# Antibody substitutions against a Scalindua KTSC domain-containing protein

Target, a KTSC domain-containing protein from Scalindua: MKTCNITDFMGIITPWLSSDYLRRVYKDDKGHLLLEFRDGVKDVYQIEDCTDEQLKEVLVGFKEKGIQVEE

Starting antibody Fv, numbered sequentially along each chain: VH: QVQLVESGGGVVQPGRSLRLSCAASGFTDDRSHLHWVRQAPGKGLEWVAVISWSGRKKSYIESVKGRFTISRDNSKNTLYLQMNSLRVEDTAVYYCALQSFNYKFTLSNWGQGTLVTVSS VL: DVVMTQSPLSLAVTLGQPASISCRSTQSLLLFGLFTVLNWFQQRPGQSPRRLIYKASNRASGVPDRFSGSESGTDFTLKISRVEAEDVGLYYCMQSLQVPYTFGQGTKVEIK

In silico complex, binder last:
Amino acid sequence: MKTCNITDFMGIITPWLSSDYLRRVYKDDKGHLLLEFRDGVKDVYQIEDCTDEQLKEVLVGFKEKGIQVEE
Amino acid sequence: QVQLVESGGGVVQPGRSLRLSCAASGFTDDRSHLHWVRQAPGKGLEWVAVISWSGRKKSYIESVKGRFTISRDNSKNTLYLQMNSLRVEDTAVYYCALQSFNYKFTLSNWGQGTLVTVSS
Amino acid sequence: DVVMTQSPLSLAVTLGQPASISCRSTQSLLLFGLFTVLNWFQQRPGQSPRRLIYKASNRASGVPDRFSGSESGTDFTLKISRVEAEDVGLYYCMQSLQVPYTFGQGTKVEIK
Repeated sequence: MKTCNITDFMGIITPWLSSDYLRRVYKDDKGHLLLEFRDGVKDVYQIEDCTDEQLKEVLVGFKEKGIQVEE
Repeated sequence: QVQLVESGGGVVQPGRSLRLSCAASGFTDDRSHLHWVRQAPGKGLEWVAVISWSGRKKSYIESVKGRFTISRDNSKNTLYLQMNSLRVEDTAVYYCALQSFNYKFTLSNWGQGTLVTVSS
Repeated sequence: DVVMTQSPLSLAVTLGQPASISCRSTQSLLLFGLFTVLNWFQQRPGQSPRRLIYKASNRASGVPDRFSGSESGTDFTLKISRVEAEDVGLYYCMQSLQVPYTFGQGTKVEIK
């Protein structure tokens, strides 16, 4: 699990924001953000300073990139 | 302090291969991406490739796909670029650059570069 | 691919005078509605690039406060409030919204 602020999360994930790499993104019942890659690897993020509105924008952003989003 | 040192450049004929290395040190964050960026003589900067910390995720510019392979060996803190089927238009200074979690987004640190010349 | 277009491509400035470099992207660089991922780099003669600005307006560590960045939509500006001799070199904008990362063509700053 990777604990980070929203700025660092967005900075480190930008090269991989494509359905070519990401199969799906979802949020678990603890509020963690899970990125499932097409090779089966899952990255788990705890974004400490993320408001609910910011997290919603992040999920919308993944959808706009054509990535499957589950809640 | 972060240090990035490229090596392996040289003069080669078209169709030949070279392997570039970048010795990386001084990281305090194991969530780094490493990039190759090149600059043809008298021209601008061109992003070439990126590799994730684990080495599992890679991306390339279209013109080098199938010819270049980015890799890393974390036990040696070394980034590689295997360049096959080299073309004259691959002639450039090749830089490695750091995208580290601790250094606020992309390409915060650059090496000195290594020159690759592809000519007949 | 996101295309970054710089202007001017060459700029001659008197020492102590301001300089302004523009960069335009073919699309919004706003990541997830939150941050603009636009960077500025300086390359002094004979040297490798160094980062000046990240997130459109944030100075990197060790960058003098005479450098500033601003944005308006898809238009971005790097300003040097008072040009010094050490500011000679090439300046590049770069988008890091999506791969392939793309640079502007570069702007050469000279002292006249």

Every structure and effect on binding described here was computed, not measured.

## Mutant 1

With light-chain F to Y at position 32 and L to A at position 97, the complex was predicted to form less readily than with the starting design. In CDR-L1, Y32 kept the phenylalanine's contacts with target M10, L17, V58, G61 and F62, but brought a hydroxyl to this nonpolar patch. Position 97, in CDR-L3, only grazed target T14 either way. Losses elsewhere included the salt bridge from heavy-chain R56 to target D39. Neither substitution was kept.

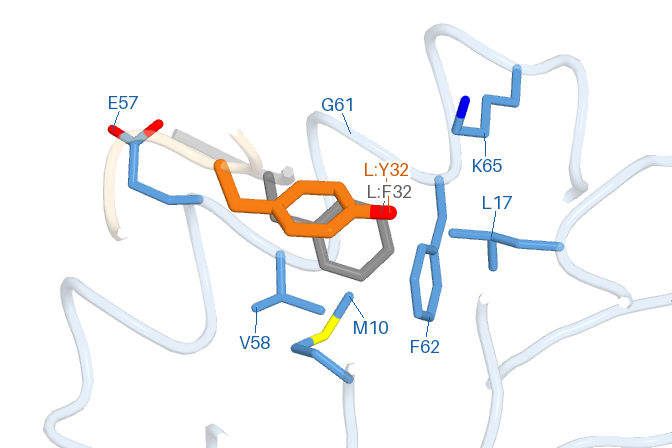
Light-chain F to Y at position 32, with the old side chain gray, the new one orange, and target residues including M10, L17 and F62 blue. Dashes in these pictures mark polar contacts in a single prediction; only those that persist from model to model count as bonds in the text.

## Mutant 2

Carrying heavy-chain H to W at position 33, the antibody was predicted to bind far worse than the running best. This CDR-H1 histidine had nestled against target I12, P15 and W16, hydrogen-bonding to W16 and the I12 backbone. The mutant could not be placed reliably and was dropped. Tryptophan was plausibly too bulky for the site.

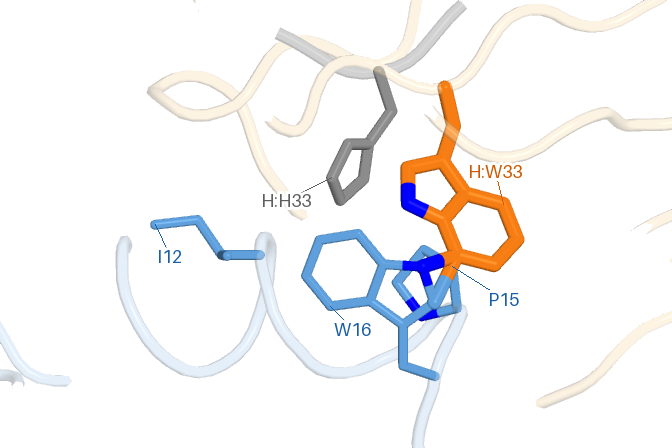
Heavy-chain H to W at position 33, with target I12, P15 and W16.

## Mutant 3

Relative to the running best, heavy-chain S to A at position 59 plus light-chain F to Y at position 32 weakened the modelled association. In CDR-H2, A59 rested against target Y21, which serine had only brushed. However, light-chain Y32 lost target V58, and light-chain Y101 lost its hydrogen bond to target T14. The pair was discarded, with alanine's own effect unresolved.

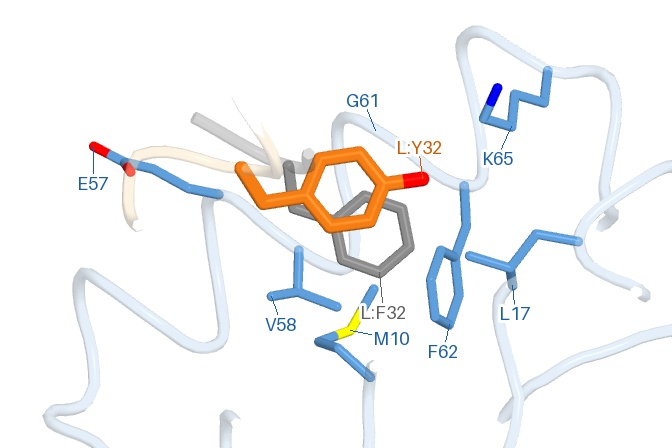
Light-chain F to Y at position 32, with target M10, V58 and F62.

## Mutant 4

With light-chain F to R at position 32 and L to I at position 34 in place, predicted binding fell sharply. L34, in CDR-L1, had lain against target I6 and Q54. No dependable model showed the new contacts, but putting a charge on F32's hydrophobic patch seemed a likelier cause than the conservative isoleucine. Neither was retained.

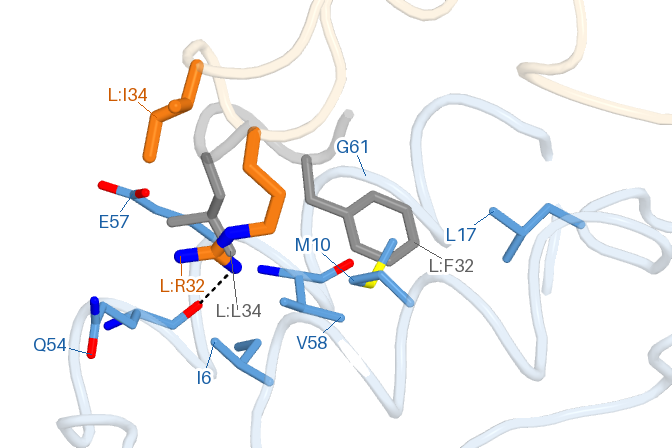
Light-chain F to R at position 32 and L to I at position 34, with target I6, M10, Q54 and V58.

## Mutant 5

After light-chain S to G at position 96 and L to Y at position 97, the complex was expected to form about as readily as before. Both original CDR-L3 residues had skimmed target T14, as G96 still did. Y97 reached target K65, adding packing and a backbone hydrogen bond. Losses elsewhere, including heavy-chain H33's hydrogen bond to target W16, may have offset this. The starting design remained the running best.

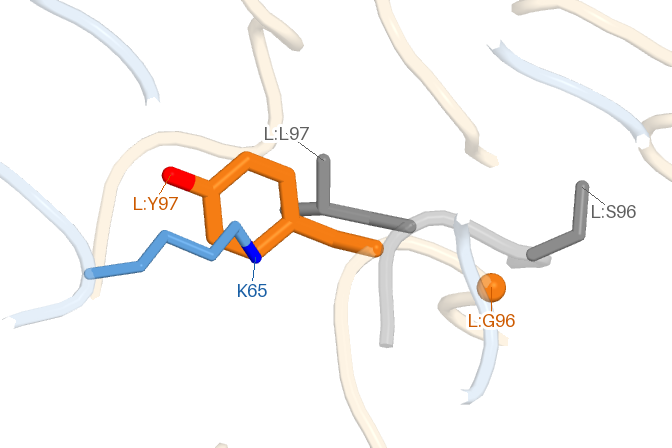
Light-chain S to G at position 96 and L to Y at position 97, with target K65.

## Mutant 6

Carrying only light-chain F to Y at position 32, the antibody was predicted to bind worse than the running best. Tyrosine preserved the ring's contacts and added target K65, so lost packing did not explain the result. Partly burying a hydroxyl without a hydrogen-bond partner may have been the cost. Phenylalanine stayed.

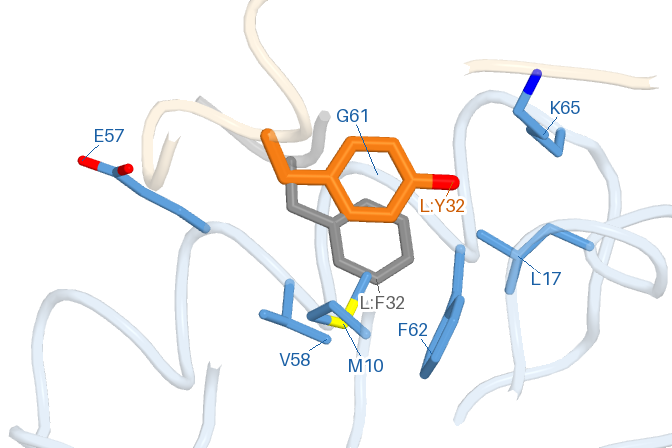
Light-chain F to Y at position 32, with target M10, F62 and K65.

## Mutant 7

Relative to the running best, heavy-chain S to Y at position 52 with light-chain F to M at position 32 greatly weakened the computed association. The small CDR-H2 serine had sat against target W16, where tyrosine may not have fitted, while flexible methionine lacked F32's flat packing face. Without a trustworthy bound structure, both explanations were tentative. The pair was dropped.

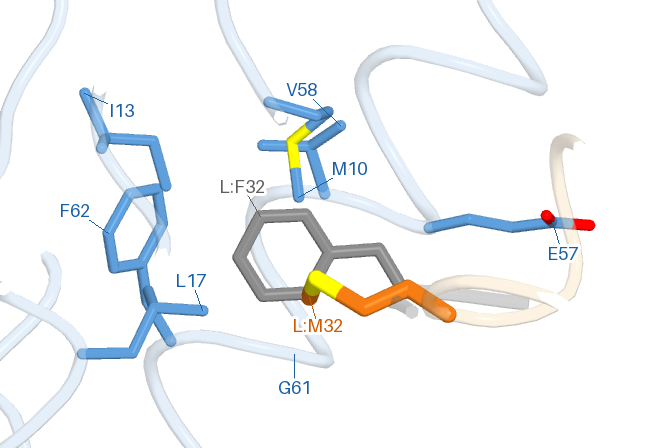
Light-chain F to M at position 32, with target M10, I13, L17 and F62.

## Mutant 8

With light-chain L to A at position 31 in place, predicted binding fell. The CDR-L1 leucine had pressed against target M10, which alanine scarcely reached. That hydrophobic contact apparently needed the longer side chain, and leucine was retained.

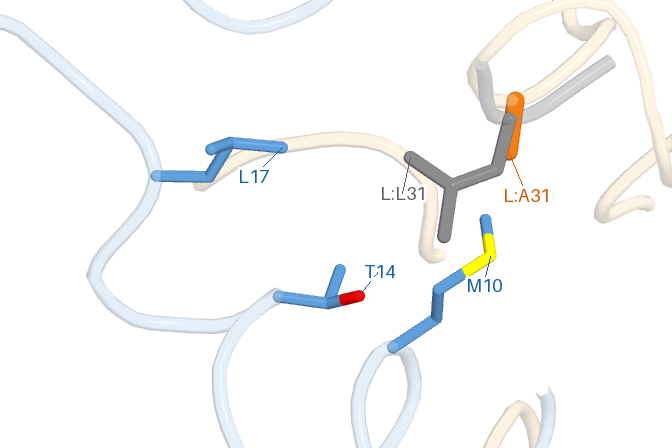
Light-chain L to A at position 31, with target M10, T14 and L17.

## Mutant 9

Given heavy-chain R to K at position 56 and light-chain F to I at position 35, the complex was predicted to form more readily. In CDR-H2, K56 gave up arginine's salt bridge to target D39 and most of its contact with V41. In CDR-L1, I35 kept hydrophobic contact with target M10 but lost T7. Heavy-chain R31, meanwhile, left target K2 and formed a salt bridge with D43. The local losses did not explain the gain, and neither substitution was tested alone. This became the running best.

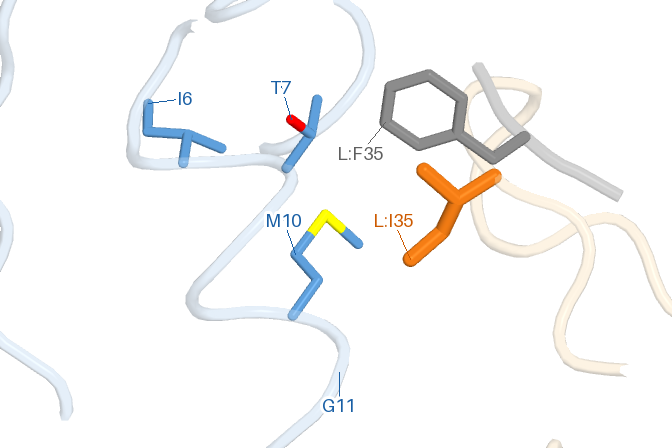
Light-chain F to I at position 35, with target I6, T7, M10 and G11.

## Mutant 10

Carrying heavy-chain S to W at position 59, the antibody was predicted to bind worse than the new running best. Serine had lightly touched target W16 and Y21, whereas tryptophan spread across S18, D20 and Y21. But heavy-chain H33 lost its packing with target I12 and its hydrogen bond to W16, and the bridge to target D43 disappeared. The large ring may have shifted the interface, and it was not kept.

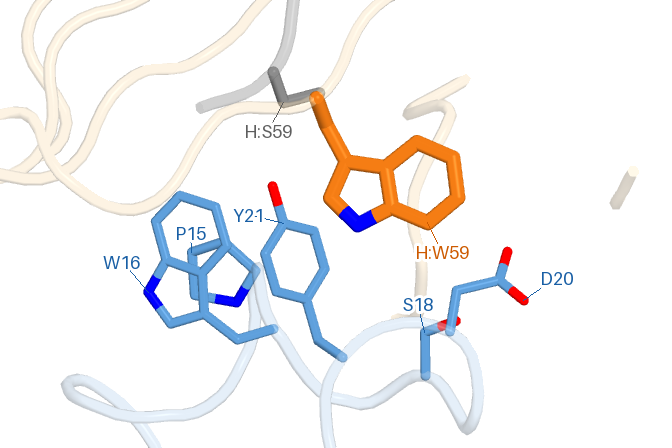
Heavy-chain S to W at position 59, with target W16, S18, D20 and Y21.

## Mutant 11

Relative to the running best, light-chain L to D at position 34 severely weakened the modelled association. Leucine had by now only brushed target M10, Q54, E57 and V58, and aspartate made no lasting contact. Heavy-chain hydrogen bonds to target W16 and Y21 also changed. A carboxylate was probably unwelcome near nonpolar residues and the target's acidic E57. Leucine stayed.

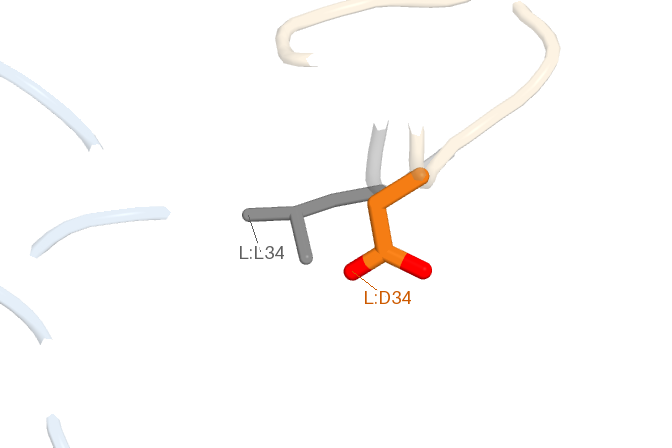
Light-chain L to D at position 34, with the old binder laid onto the new pose and no target residue close enough to draw.

## Mutant 12

With light-chain F to Y at position 32 placed in the mutant 9 background, predicted binding fell. The ring held onto target M10, L17 and G61 but lost V58, F62 and K65. This again suggested that the patch disfavored a polar tip, and tyrosine was rejected.

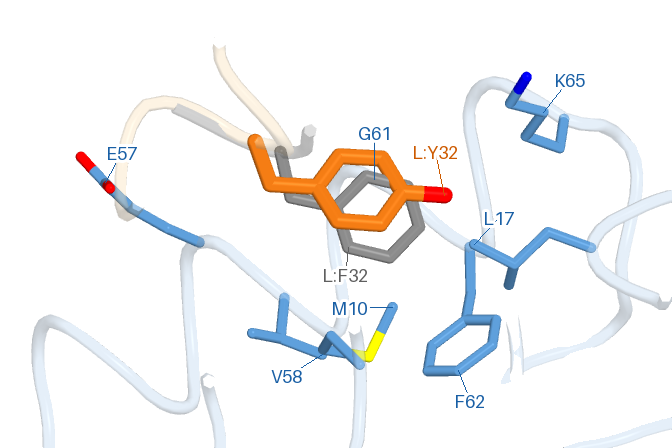
Light-chain F to Y at position 32, with target L17, V58, F62 and K65.

## Mutant 13

After heavy-chain K to R at position 57, the complex was expected to form more readily. This CDR-H2 arginine kept lysine's packing against target W16, Y21 and F37 and added a salt bridge to D39. Its flat, charged guanidinium group likely suited an aromatic surface bordered by an acid. Heavy-chain K104 also gained a salt bridge to target D8. The substitution joined the running best.

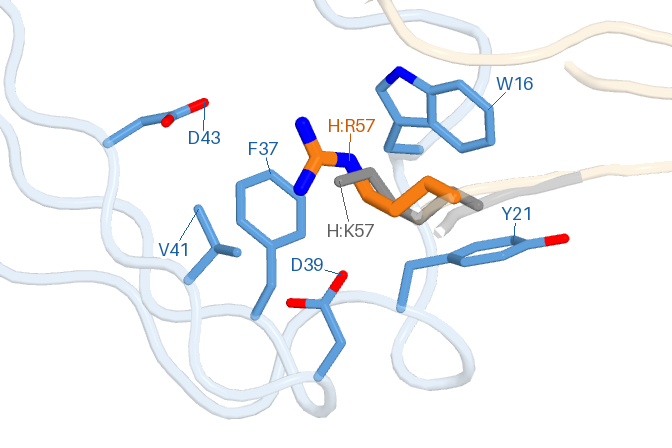
Heavy-chain K to R at position 57, with target W16, Y21, F37 and D39.

## Mutant 14

Carrying light-chain F to V at position 32 and K to S at position 55, the antibody was predicted to bind far worse than the running best. Valine still touched target M10, V58 and G61 but no longer reached I13, L17 or F62. In CDR-L2, serine lost lysine's contact with target T7. Either shortening could have contributed, and neither was kept.

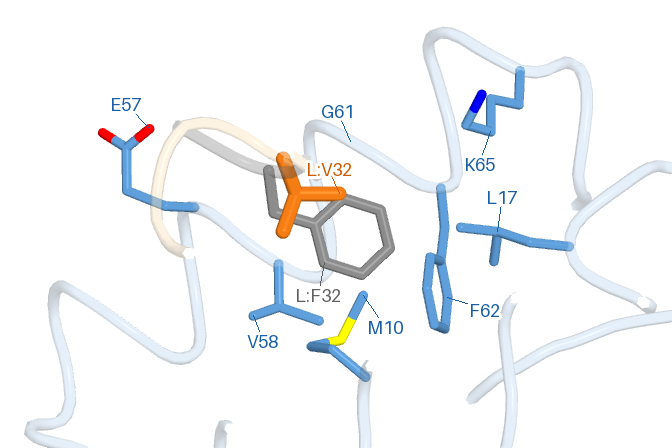
Light-chain F to V at position 32, with target M10, L17, V58 and F62.

## Mutant 15

Relative to the running best, heavy-chain H to I at position 33 with heavy-chain Q to S at position 99 strengthened the predicted association. I33 packed against target I12 and W16 without histidine's hydrogen bonds. In CDR-H3, S99 only grazed target I12, giving up glutamine's hydrogen bond to the G11 backbone. Both positions lost target P15, which heavy-chain V50 picked up. Compact, nonpolar packing may have suited this surface better than buried polar groups, though the substitutions' effects could not be separated. Both were kept.

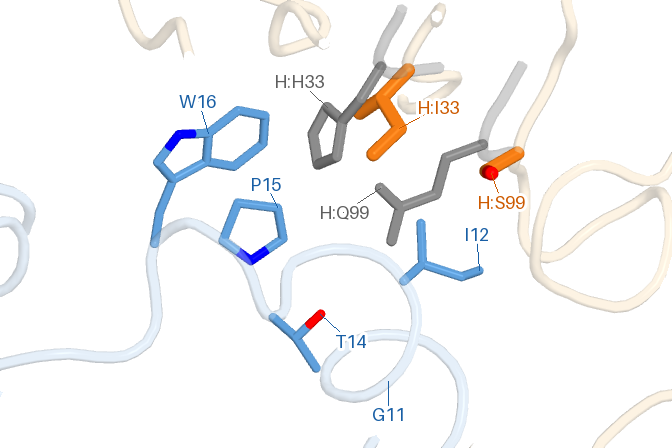
Heavy-chain H to I at position 33 and Q to S at position 99, with target G11, I12, P15 and W16.

## The overall best and what the predictions favored

Mutant 15 was the overall best, predicted to bind far better than the start. It carried heavy-chain I33, K56, R57 and S99, plus light-chain I35.

Final sequence: VH: QVQLVESGGGVVQPGRSLRLSCAASGFTDDRSILHWVRQAPGKGLEWVAVISWSGKRKSYIESVKGRFTISRDNSKNTLYLQMNSLRVEDTAVYYCALSSFNYKFTLSNWGQGTLVTVSS VL: DVVMTQSPLSLAVTLGQPASISCRSTQSLLLFGLITVLNWFQQRPGQSPRRLIYKASNRASGVPDRFSGSESGTDFTLKISRVEAEDVGLYYCMQSLQVPYTFGQGTKVEIK

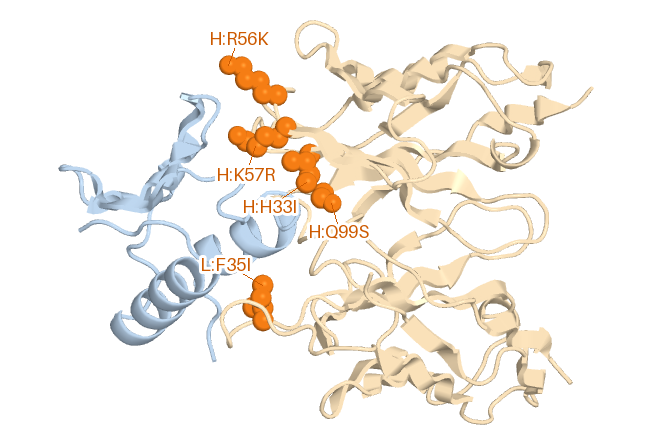
The whole final complex, with the target pale blue, the antibody pale orange, and side chains that differ from the start as orange spheres.

On the light chain, the predictions favored nonpolar CDR-L1 residues around target M10: phenylalanine at position 32 and leucines at 31 and 34. Tyrosine at 32, alanine at 31 and especially aspartate at 34 were choices to avoid. Arginine, methionine and valine at 32 all fared badly, though only tested in pairs. Isoleucine at 35 was favored together with heavy-chain K56.

On the heavy chain, the modelled interface centered on target W16. The clearest preference was arginine at position 57, combining aromatic packing with a salt bridge to target D39. Isoleucine at 33 was favored jointly with a small serine at 99. The predictions also favored keeping serine at 52 and 59 and avoiding large rings near target W16: tryptophan at 33 or 59 and, less certainly, tyrosine at 52.